The target is a transposase from Ligilactobacillus ruminis, or possibly one domain of it: MKSRVARLPEYLCFGEFSSVNSTMSFICCDAEGSHDIVAILENRLTKKIREHFMNRYTNRERAAVKSVVVDLNAQYIKFIKELFPNARIIIDRFHIVQLVGRALDNARISLMKKMNDCHCREYKILKAHWRLFHKDSADLEAARSVYLRGVNEYMAQQNALDLIVKNHPQFEKVYDAYQDVFNALKKKNRERLIDVLENYRRSGQNMDTAISTLKKNMTAVLNSVEYDFSNGTVEG

The starting design is a 73-residue minibinder: MFKLTEEEKKLINKKRPKAKKIFNDYFDYGFDKEFDIDYFQFLIENGILSPFSPFGINYKKILKKILKKLKKE

Here is the predicted structure of the unmutated complex.
């Protein structure tokens, strides 16, 4: 007999998406293998999600779940622990980068607004080449000049970055925090991630709030570098 | 998978304003105007954006919708 529901996977992903008419939906899928959909709900109210899993799976079945990957802004931590008492909560690395990247971008825009001359080289770099600041700093070309459209000059990417970062210490603090978080995640370095978050010094900018948010969710954030849910079973 | 084929990249680049509009209609994370498809491919290459994560599942679905709409034209 086919079971009335598919077996509850041990490794779950919780996600949300909007339909064309702005209706938010909840998705749960197997984090491994074929990434089979476990549930799609047209409603993301925690009550409805909780009812779905409690009506379909026993306490024993739910206790077998080992991890749940969720959005950093998810309001689900307590209810996930209720549903899946033995599950490790893992914050999606993408959302961590998005959070600190937003703070970096806010700092870039704030710096542009403080500039008196929107025709200077610095302003043009900030305006036209935001991606330089979000790249891994190790990937910036340091020797070969490239044409920078919008700036209309040839220069090495590292030189363009340095023109901004080395002349604006408060922006540099935000840039360095972004790079340190990004690289700790890329290298899956738990101890470095702790060090970066614990030793971050206030800049007076939105990065302060971003780092505070990560620290408030430290266990789940650190799980993002300990457990690689992207290494699911190879599909045949 | 997540990675775009060269043909898919060419299609998106040919109709980039429309692709960006569709993509941005589905993201609500505050700097979605600054995240574009090329940047997301960079995040995939660096192991930050995973097809098995909550956002990665949505991103994959949105890419399919973008490609489908762009192919109709």
């Amino acid at each position: 007999m086919k079971s009335r529901v598919a077996r509850l996977p041990e490794y779950l992903c919780f996600g949300e998406f909007s339909s064309v008419n702005s209706t938010m939906s909840f998705i749960c899928c197997d984090a491994e293998g074929s990434h089979d959909i476990v549930a799609i709900l047209e409603n993301r109210l925690t009550k409805k999600i909780r009812e779905h899993f409690m009506n379909r799976y026993t306490n024993r079945e739910r206790a077998a779940v080992k991890s749940v990957v969720v959005d950093l802004n998810a309001q689900y931590i307590k209810f996930i622990k209720e549903l899946f008492p033995n599950a490790r909560i893992i914050i999606d690395r993408f959302h961590i980068v998005q959070l600190v990247g937003r703070a970096l971008d806010n700092a870039r825009i704030s710096l542009m607004k403080k500039m008196n001359d929107c025709h200077c080289r610095e302003y043009k770099i900030l305006k036209a080449h935001w991606r330089l600041f979000h790249k891994d700093s190790a990937d910036l070309e340091a020797a070969r000049s490239v044409y920078l459209r919008g700036v209309n000059e040839y220069m090495a990417q590292q030189n363009a970055l340095d023109l901004i970062v080395k002349n604006h210490p408060q922006f540099e603090k935000v840039y360095d925090a972004y790079q340190d978080v990004f690289n700790a995640l890329k290298k899956k370095n738990r101890e470095r991630l702790i060090d970066v978050l614990e030793n971050y010094r206030r800049s007076g900018q939105n990065m302060d709030t971003a780092i505070s948010t990560l620290k408030k969710n430290m266990t789940a954030v650190l799980n993002s570098v300990e457990y690689d849910f992207s290494n699911g079973t190879v599909e045949g | 998978m997540f990675k775009l084929t060269e043909e898919e990249k060419k299609l998106i680049n040919k109709k980039r304003p429309k692709a960006k509009k569709i993509f941005n209609d589905y993201f609500d994370y505050g700097f979605d105007k600054e995240f574009d498809i090329d940047y997301f491919q960079f995040l995939i290459e660096n192991g930050i954006l995973s097809p098995f994560s909550p956002f990665g599942i949505n991103y994959k679905k949105i890419l399919k919708k973008i490609l489908k709409k762009l192919k109709k034209e």

The site combines a nonpolar patch on the target's helices (Phe94, Val97, Phe182, Leu185), an aromatic and charged flank (Trp130, Arg131, His134, Lys135), and a strand surface around Cys13 and Cys29. The binder covers these with helix 3, the start of helix 4 and adjoining loops. All structures are computed, and every verdict on binding comes from a prediction of the interface, not a measurement. Each design is made from the best so far, called the parent, and compared with it. Replacements always refer to the binder.

Phe31Asn + Leu49Asn + Phe52Trp + Lys61Glu is predicted to weaken binding severely, and the complex cannot be modelled reliably. In the parent, loop residues Phe31, Leu49 and Phe52 lie against the target's Gln98, Phe94 and His35, respectively. Putting a polar amide beside Phe94 may be costly, but no replacement is tested alone.

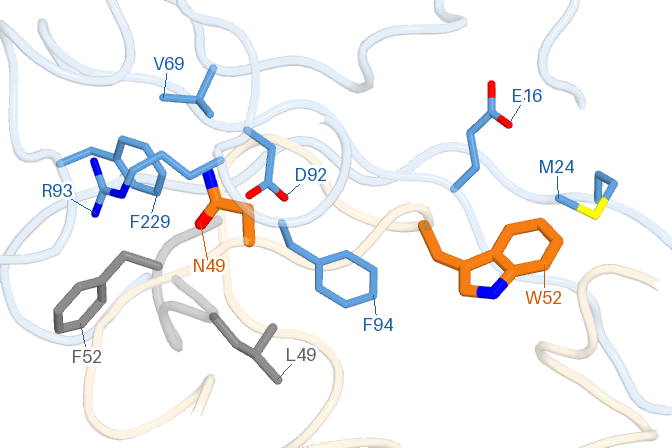
Phe52Trp and Leu49Asn, overlaid on the parent's pose near target Phe94 and Phe229, with old side chains gray, new ones orange and target residues blue. Dashes in these pictures mark polar contacts in a single prediction; the text follows the consensus of the predictions, so the two can differ.

Phe31Leu + Asp36Tyr + Phe52Gln is predicted to be very harmful, leaving the binder's placement uncertain. Tyrosine cannot keep the salt bridge from loop residue Asp36 to target Arg131, a plausible cost alongside the loss of two phenylalanine rings.

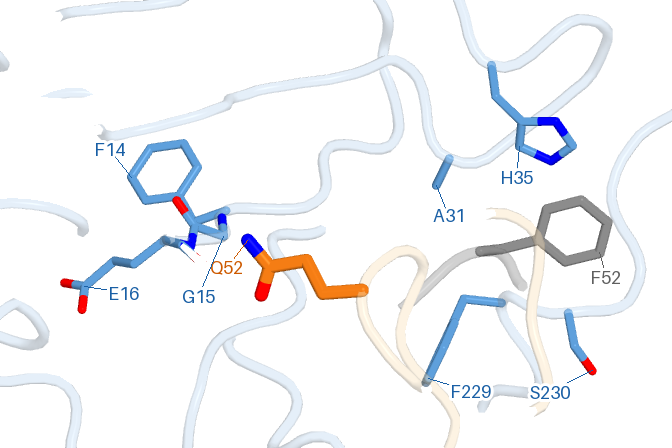
Phe52Gln, overlaid on the parent's pose near target His35, Phe229 and Ser230.

Phe42Tyr is predicted to strengthen binding and is carried forward. This helix 3 ring keeps its contacts with target Lys135 and Phe182 and now forms hydrogen bonds to Asp139 and the backbone of Asp136. Nearby, binder Tyr39 gains a hydrogen bond to the backbone of target His134, and binder Leu43 reaches Phe182. Tyrosine seems to suit this border between nonpolar and polar surface because its ring serves one side and its hydroxyl the other.

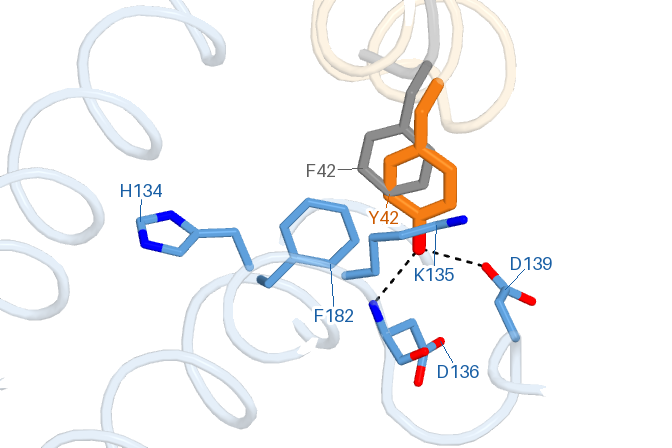
Phe42Tyr beside target Lys135, Asp136, Asp139 and Phe182.

Asp36Thr + Tyr42Asn + Leu49Phe is predicted to impair binding greatly, and no dependable model results. Threonine lacks the charge to pair with target Arg131, asparagine lacks the ring and reach of Tyr42, and phenylalanine adds bulk beside target Phe94. Any of these could contribute.

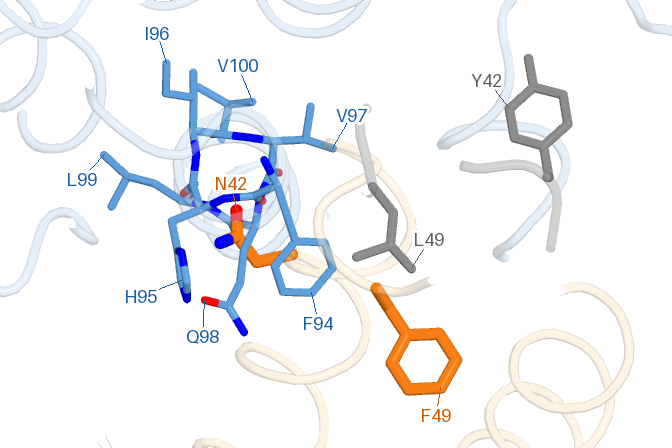
Tyr42Asn and Leu49Phe, overlaid on the parent's pose, with target Phe94 through Val100.

Phe31Asn + Glu34Leu + Asn58Arg is predicted to improve binding and becomes the parent. Loop residue Glu34 sat near the like charge of target Asp105, whereas leucine rests against Gly101, Arg102, Trp130 and His134. Exchanging repulsion for nonpolar contact is a likely benefit, though it is not isolated. Asn31 gives up the old contacts with target Phe94 and Gln98, and Arg58 in helix 4 only grazes Phe17 and Ser18.

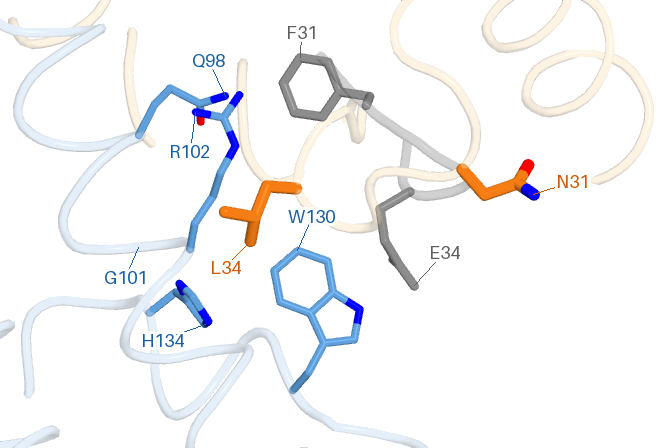
Glu34Leu and Phe31Asn near target Gln98, Arg102, Trp130 and His134, with the old binder overlaid on the new pose.

A large loss of binding is predicted for Met1Asn + Asp36Ile + Phe40Leu + Ile57Leu, whose position on the target is unresolved. Met1 and Ile57 had little or no contact, so suspicion falls on the lost salt bridge to target Arg131 and on the smaller side chain at position 40, where helix 3 met target Phe94.

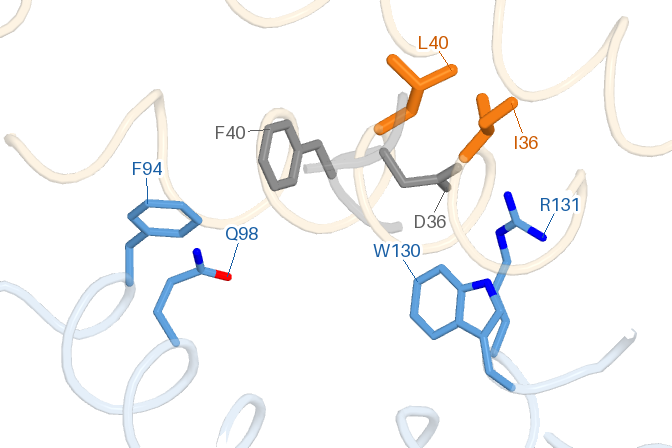
Asp36Ile and Phe40Leu, overlaid on the parent's pose near target Phe94, Trp130 and Arg131.

Phe52Gly is predicted to be harmless but brings no clear gain, so the parent stays. The ring lay against target His35 and Ser230, while glycine only brushes this area. Binder Ile57 gains contacts with Cys29 and His35, which may compensate.

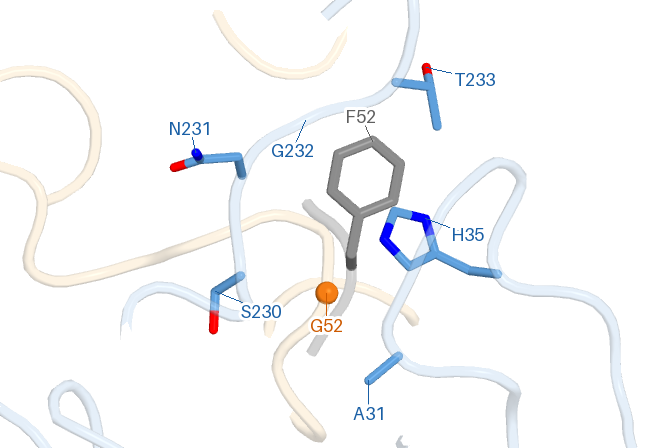
Phe52Gly near target Ala31, His35 and Ser230.

Tyr42Met + Leu49Tyr + Arg58Asn is predicted to weaken binding sharply. Methionine still touches target Phe182 but loses the contact with Lys135 and the hydrogen bonds to Asp136 and Asp139. Binder Tyr39 also loses a hydrogen bond to target Tyr178, and Leu43 leaves Phe182. Since Tyr49 still meets Phe94 and position 58 remains marginal, the loosening of helix 3 is the likeliest explanation.

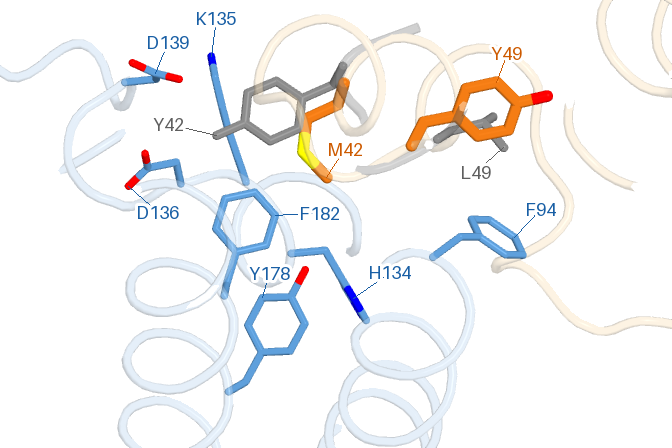
Tyr42Met and Leu49Tyr with target Phe94, Asp136, Asp139 and Phe182.

Phe52Met is predicted to leave binding essentially unchanged and is not retained. Methionine keeps the contact with target His35 but not with Ser230, again suggesting that the ring is dispensable.

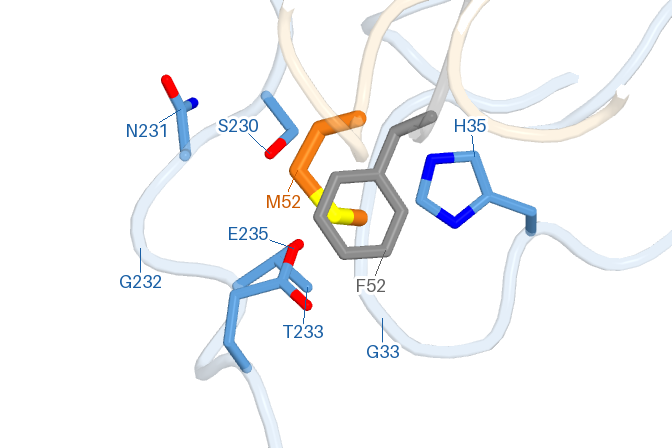
Phe52Met beside target His35 and Ser230.

Phe35Met + Leu43Val + Asn46Val is predicted to be harmful. In helix 3, the shorter Val43 touches target Phe94 but no longer reaches Phe182, and Val46 stays against Phe182 and Lys186 without asparagine's hydrogen bond to the lysine. Valine also favors helices less than leucine does. These losses probably matter more than the faint contacts given up at loop position 35.

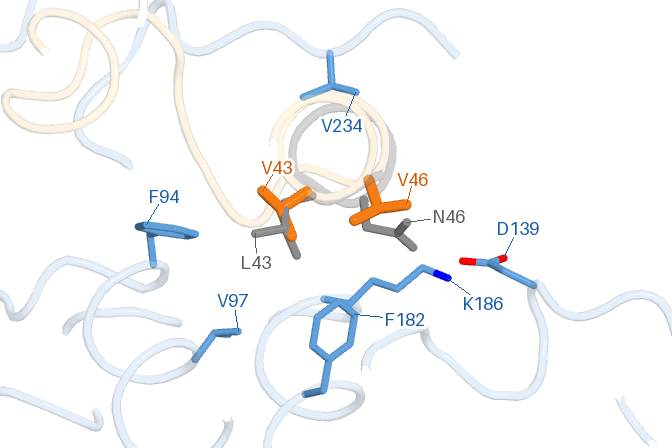
Asn46Val and Leu43Val near target Phe94, Phe182 and Lys186.

Binding is predicted to be strongly impaired by Asp28Asn + Lys33Trp + Tyr42Trp + Asn46Trp. Trp33 spreads over target Gly101, Arg102 and Trp130, apparently at the expense of binder Leu34, while Asn28 only skims Ser18. Trp42 loses the contact with Phe182 and the hydrogen bonds to Asp136 and Asp139, and Trp46 loses the bond to Lys186. Added bulk seems a poor substitute for these polar interactions.

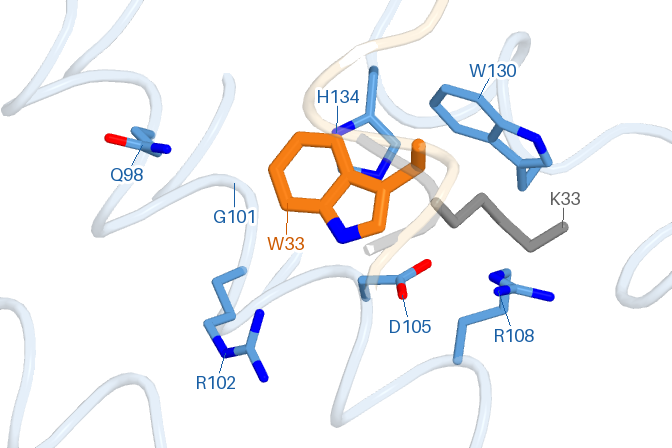
Lys33Trp among target Gly101, Arg102, Asp105, Trp130 and His134.

With Phe52Val, predicted binding is about the same, and the parent is kept. Valine touches target His35 and Phe229 in place of His35 and Ser230, so this loop position also accommodates a small branched side chain.

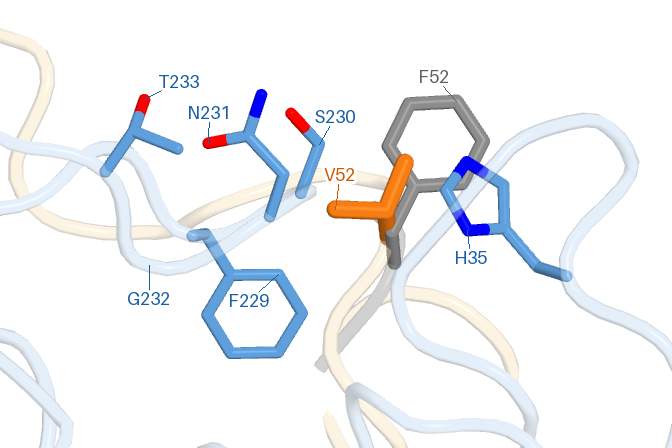
Phe52Val near target His35, Phe229 and Ser230.

Lys33Tyr + Phe40Tyr + Phe55Trp + Lys60Pro is predicted to weaken binding, and the binder shifts on the target. Tyr33 gains a hydrogen bond to the backbone of target Gln98 and Trp55 stays on Phe94, but Tyr40 loses its hold on Phe94. Binder Arg16 comes close to the like charge of target Arg131. Pro60 makes no steady contact, yet may distort helix 4 because proline cannot donate a backbone hydrogen bond.

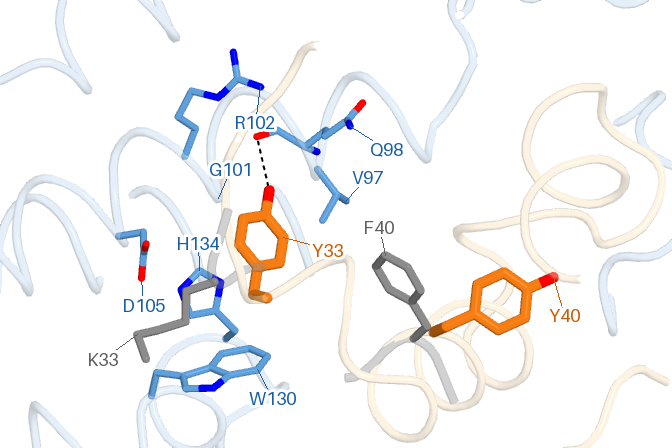
Lys33Tyr and Phe40Tyr near target Val97, Gln98, Gly101 and Trp130.

Asp32Ser + Tyr42Phe + Ile48Tyr + Phe52Tyr is predicted to be highly harmful, with no trustworthy bound arrangement. It removes the salt bridge from Asp32 to target Arg102 and the hydroxyl predicted to be helpful at position 42. Loop residue Ile48 nestles among target Val97, Phe182 and Leu185 while bonding backbone to backbone with Phe94, and tyrosine may be too large for that space.

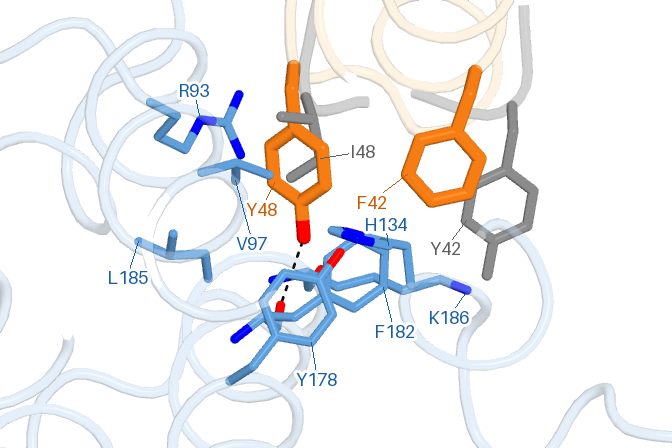
Ile48Tyr and Tyr42Phe near target Val97, Phe182 and Leu185.

Tyr26Glu + Ile37Val + Ser50Asn + Arg58Lys is predicted to be helpful and is adopted, with a shift in pose. Position 26 in helix 2, previously out of contact, now forms hydrogen bonds to target Ser22 and, through its backbone, Ser19. Lys58 lies along Phe17 and Met24 and bonds to Ser19 and the backbone of Met24, where arginine had only grazed the surface. Asn50 turns a faint contact with Phe229 into a hydrogen bond to its backbone, while Val37 stays off the target. Elsewhere, binder Phe27 reaches Phe17, Asn31 bonds to Gln98, and Leu34 leaves Gly101, Arg102 and Trp130. The serine-rich target loop plausibly rewards polar partners, but the credit cannot be divided.

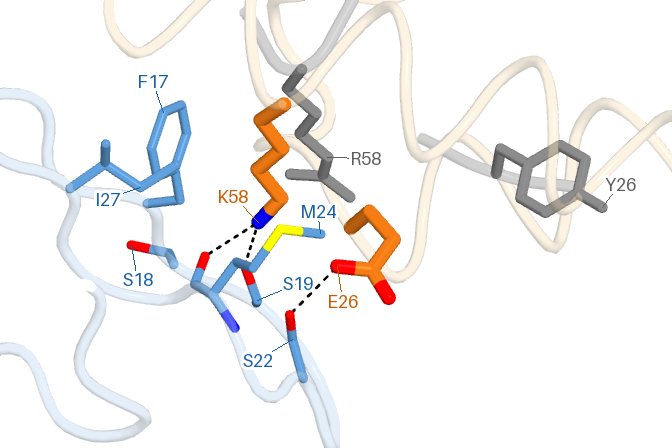
Arg58Lys and Tyr26Glu beside target Phe17, Ser19, Ser22 and Met24.

Glu26Asp + Asn31Lys + Lys33Leu + Leu43Gly is predicted to impair binding severely, and the binder cannot be placed with confidence. The parent's hydrogen bonds from Glu26 to target Ser22 and from Asn31 to Gln98 are put at risk, and the salt bridge from Lys33 to Asp105 is no longer possible. Glycine removes the side chain spanning target Phe94 and Phe182 and may also destabilize helix 3.

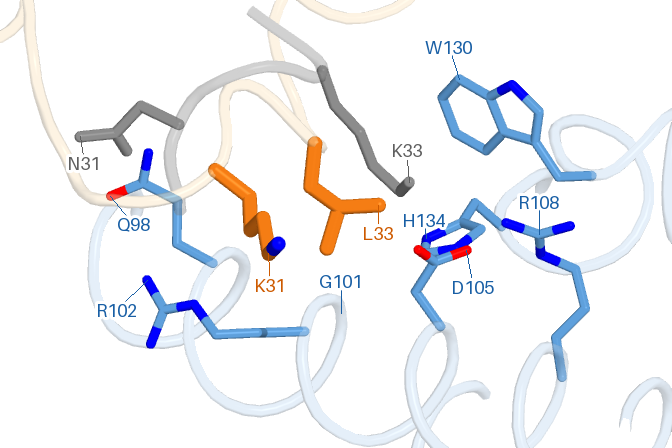
Lys33Leu and Asn31Lys near target Gln98, Arg102, Asp105 and Trp130.

Lys33Gln is predicted to have little effect on binding and is not carried forward. Glutamine trades the salt bridge with target Asp105 for a hydrogen bond, keeps the contact with Trp130 and loses that with His134. It also avoids the like charge of Arg108, so gains and losses may cancel.

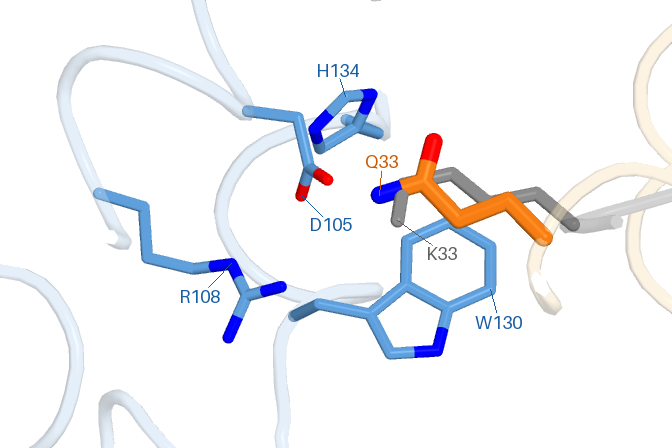
Lys33Gln among target Asp105, Arg108, Trp130 and His134.

The best design overall carries Tyr26Glu + Phe31Asn + Glu34Leu + Ile37Val + Phe42Tyr + Ser50Asn + Asn58Lys. It is predicted to bind far more strongly than the starting design, and its interface is modelled with confidence.

Its sequence is: MFKLTEEEKKLINKKRPKAKKIFNDEFDYGNDKLFDVDYFQYLIENGILNPFSPFGIKYKKILKKILKKLKKE

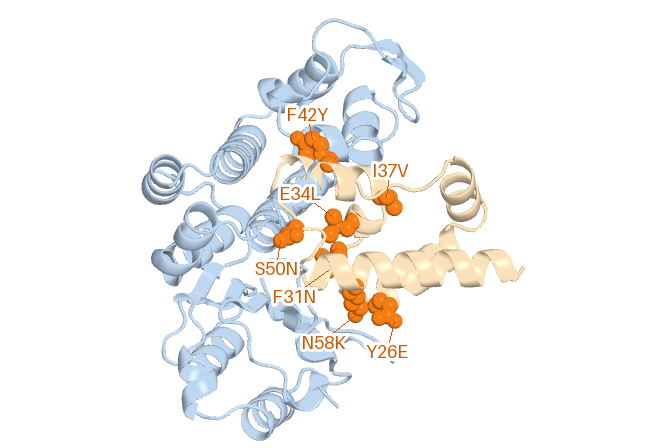
The whole final complex, with the target pale blue, the binder pale orange and side chains that differ from the start as orange spheres.

The predictions favor a nonpolar core in which binder Leu34, Leu43, Ile48, Leu49 and Phe55 cover target Phe94 and the adjoining Val97, Phe182 and Leu185, with Tyr39 against Trp130 and His134. Around it they favor well-placed polar groups. The clearest is Tyr42, the only isolated predicted gain, whose ring meets Phe182 while its hydroxyl reaches Asp136 and Asp139. Evidence from combined replacements supports an acid at 36 for target Arg131, asparagine at 46 for Lys186, asparagine at 50 for the Phe229 backbone, and Glu26 and Lys58 for the stretch from Phe17 to Met24. Position 33 accepts lysine or glutamine opposite Asp105, and position 52 tolerates glycine, methionine or valine in place of phenylalanine. The predictions argue against losing the hydroxyl at 42 and, less directly, against an acid at 34, removing the charge at 36, shortening Leu43, enlarging Ile48 or putting proline in helix 4.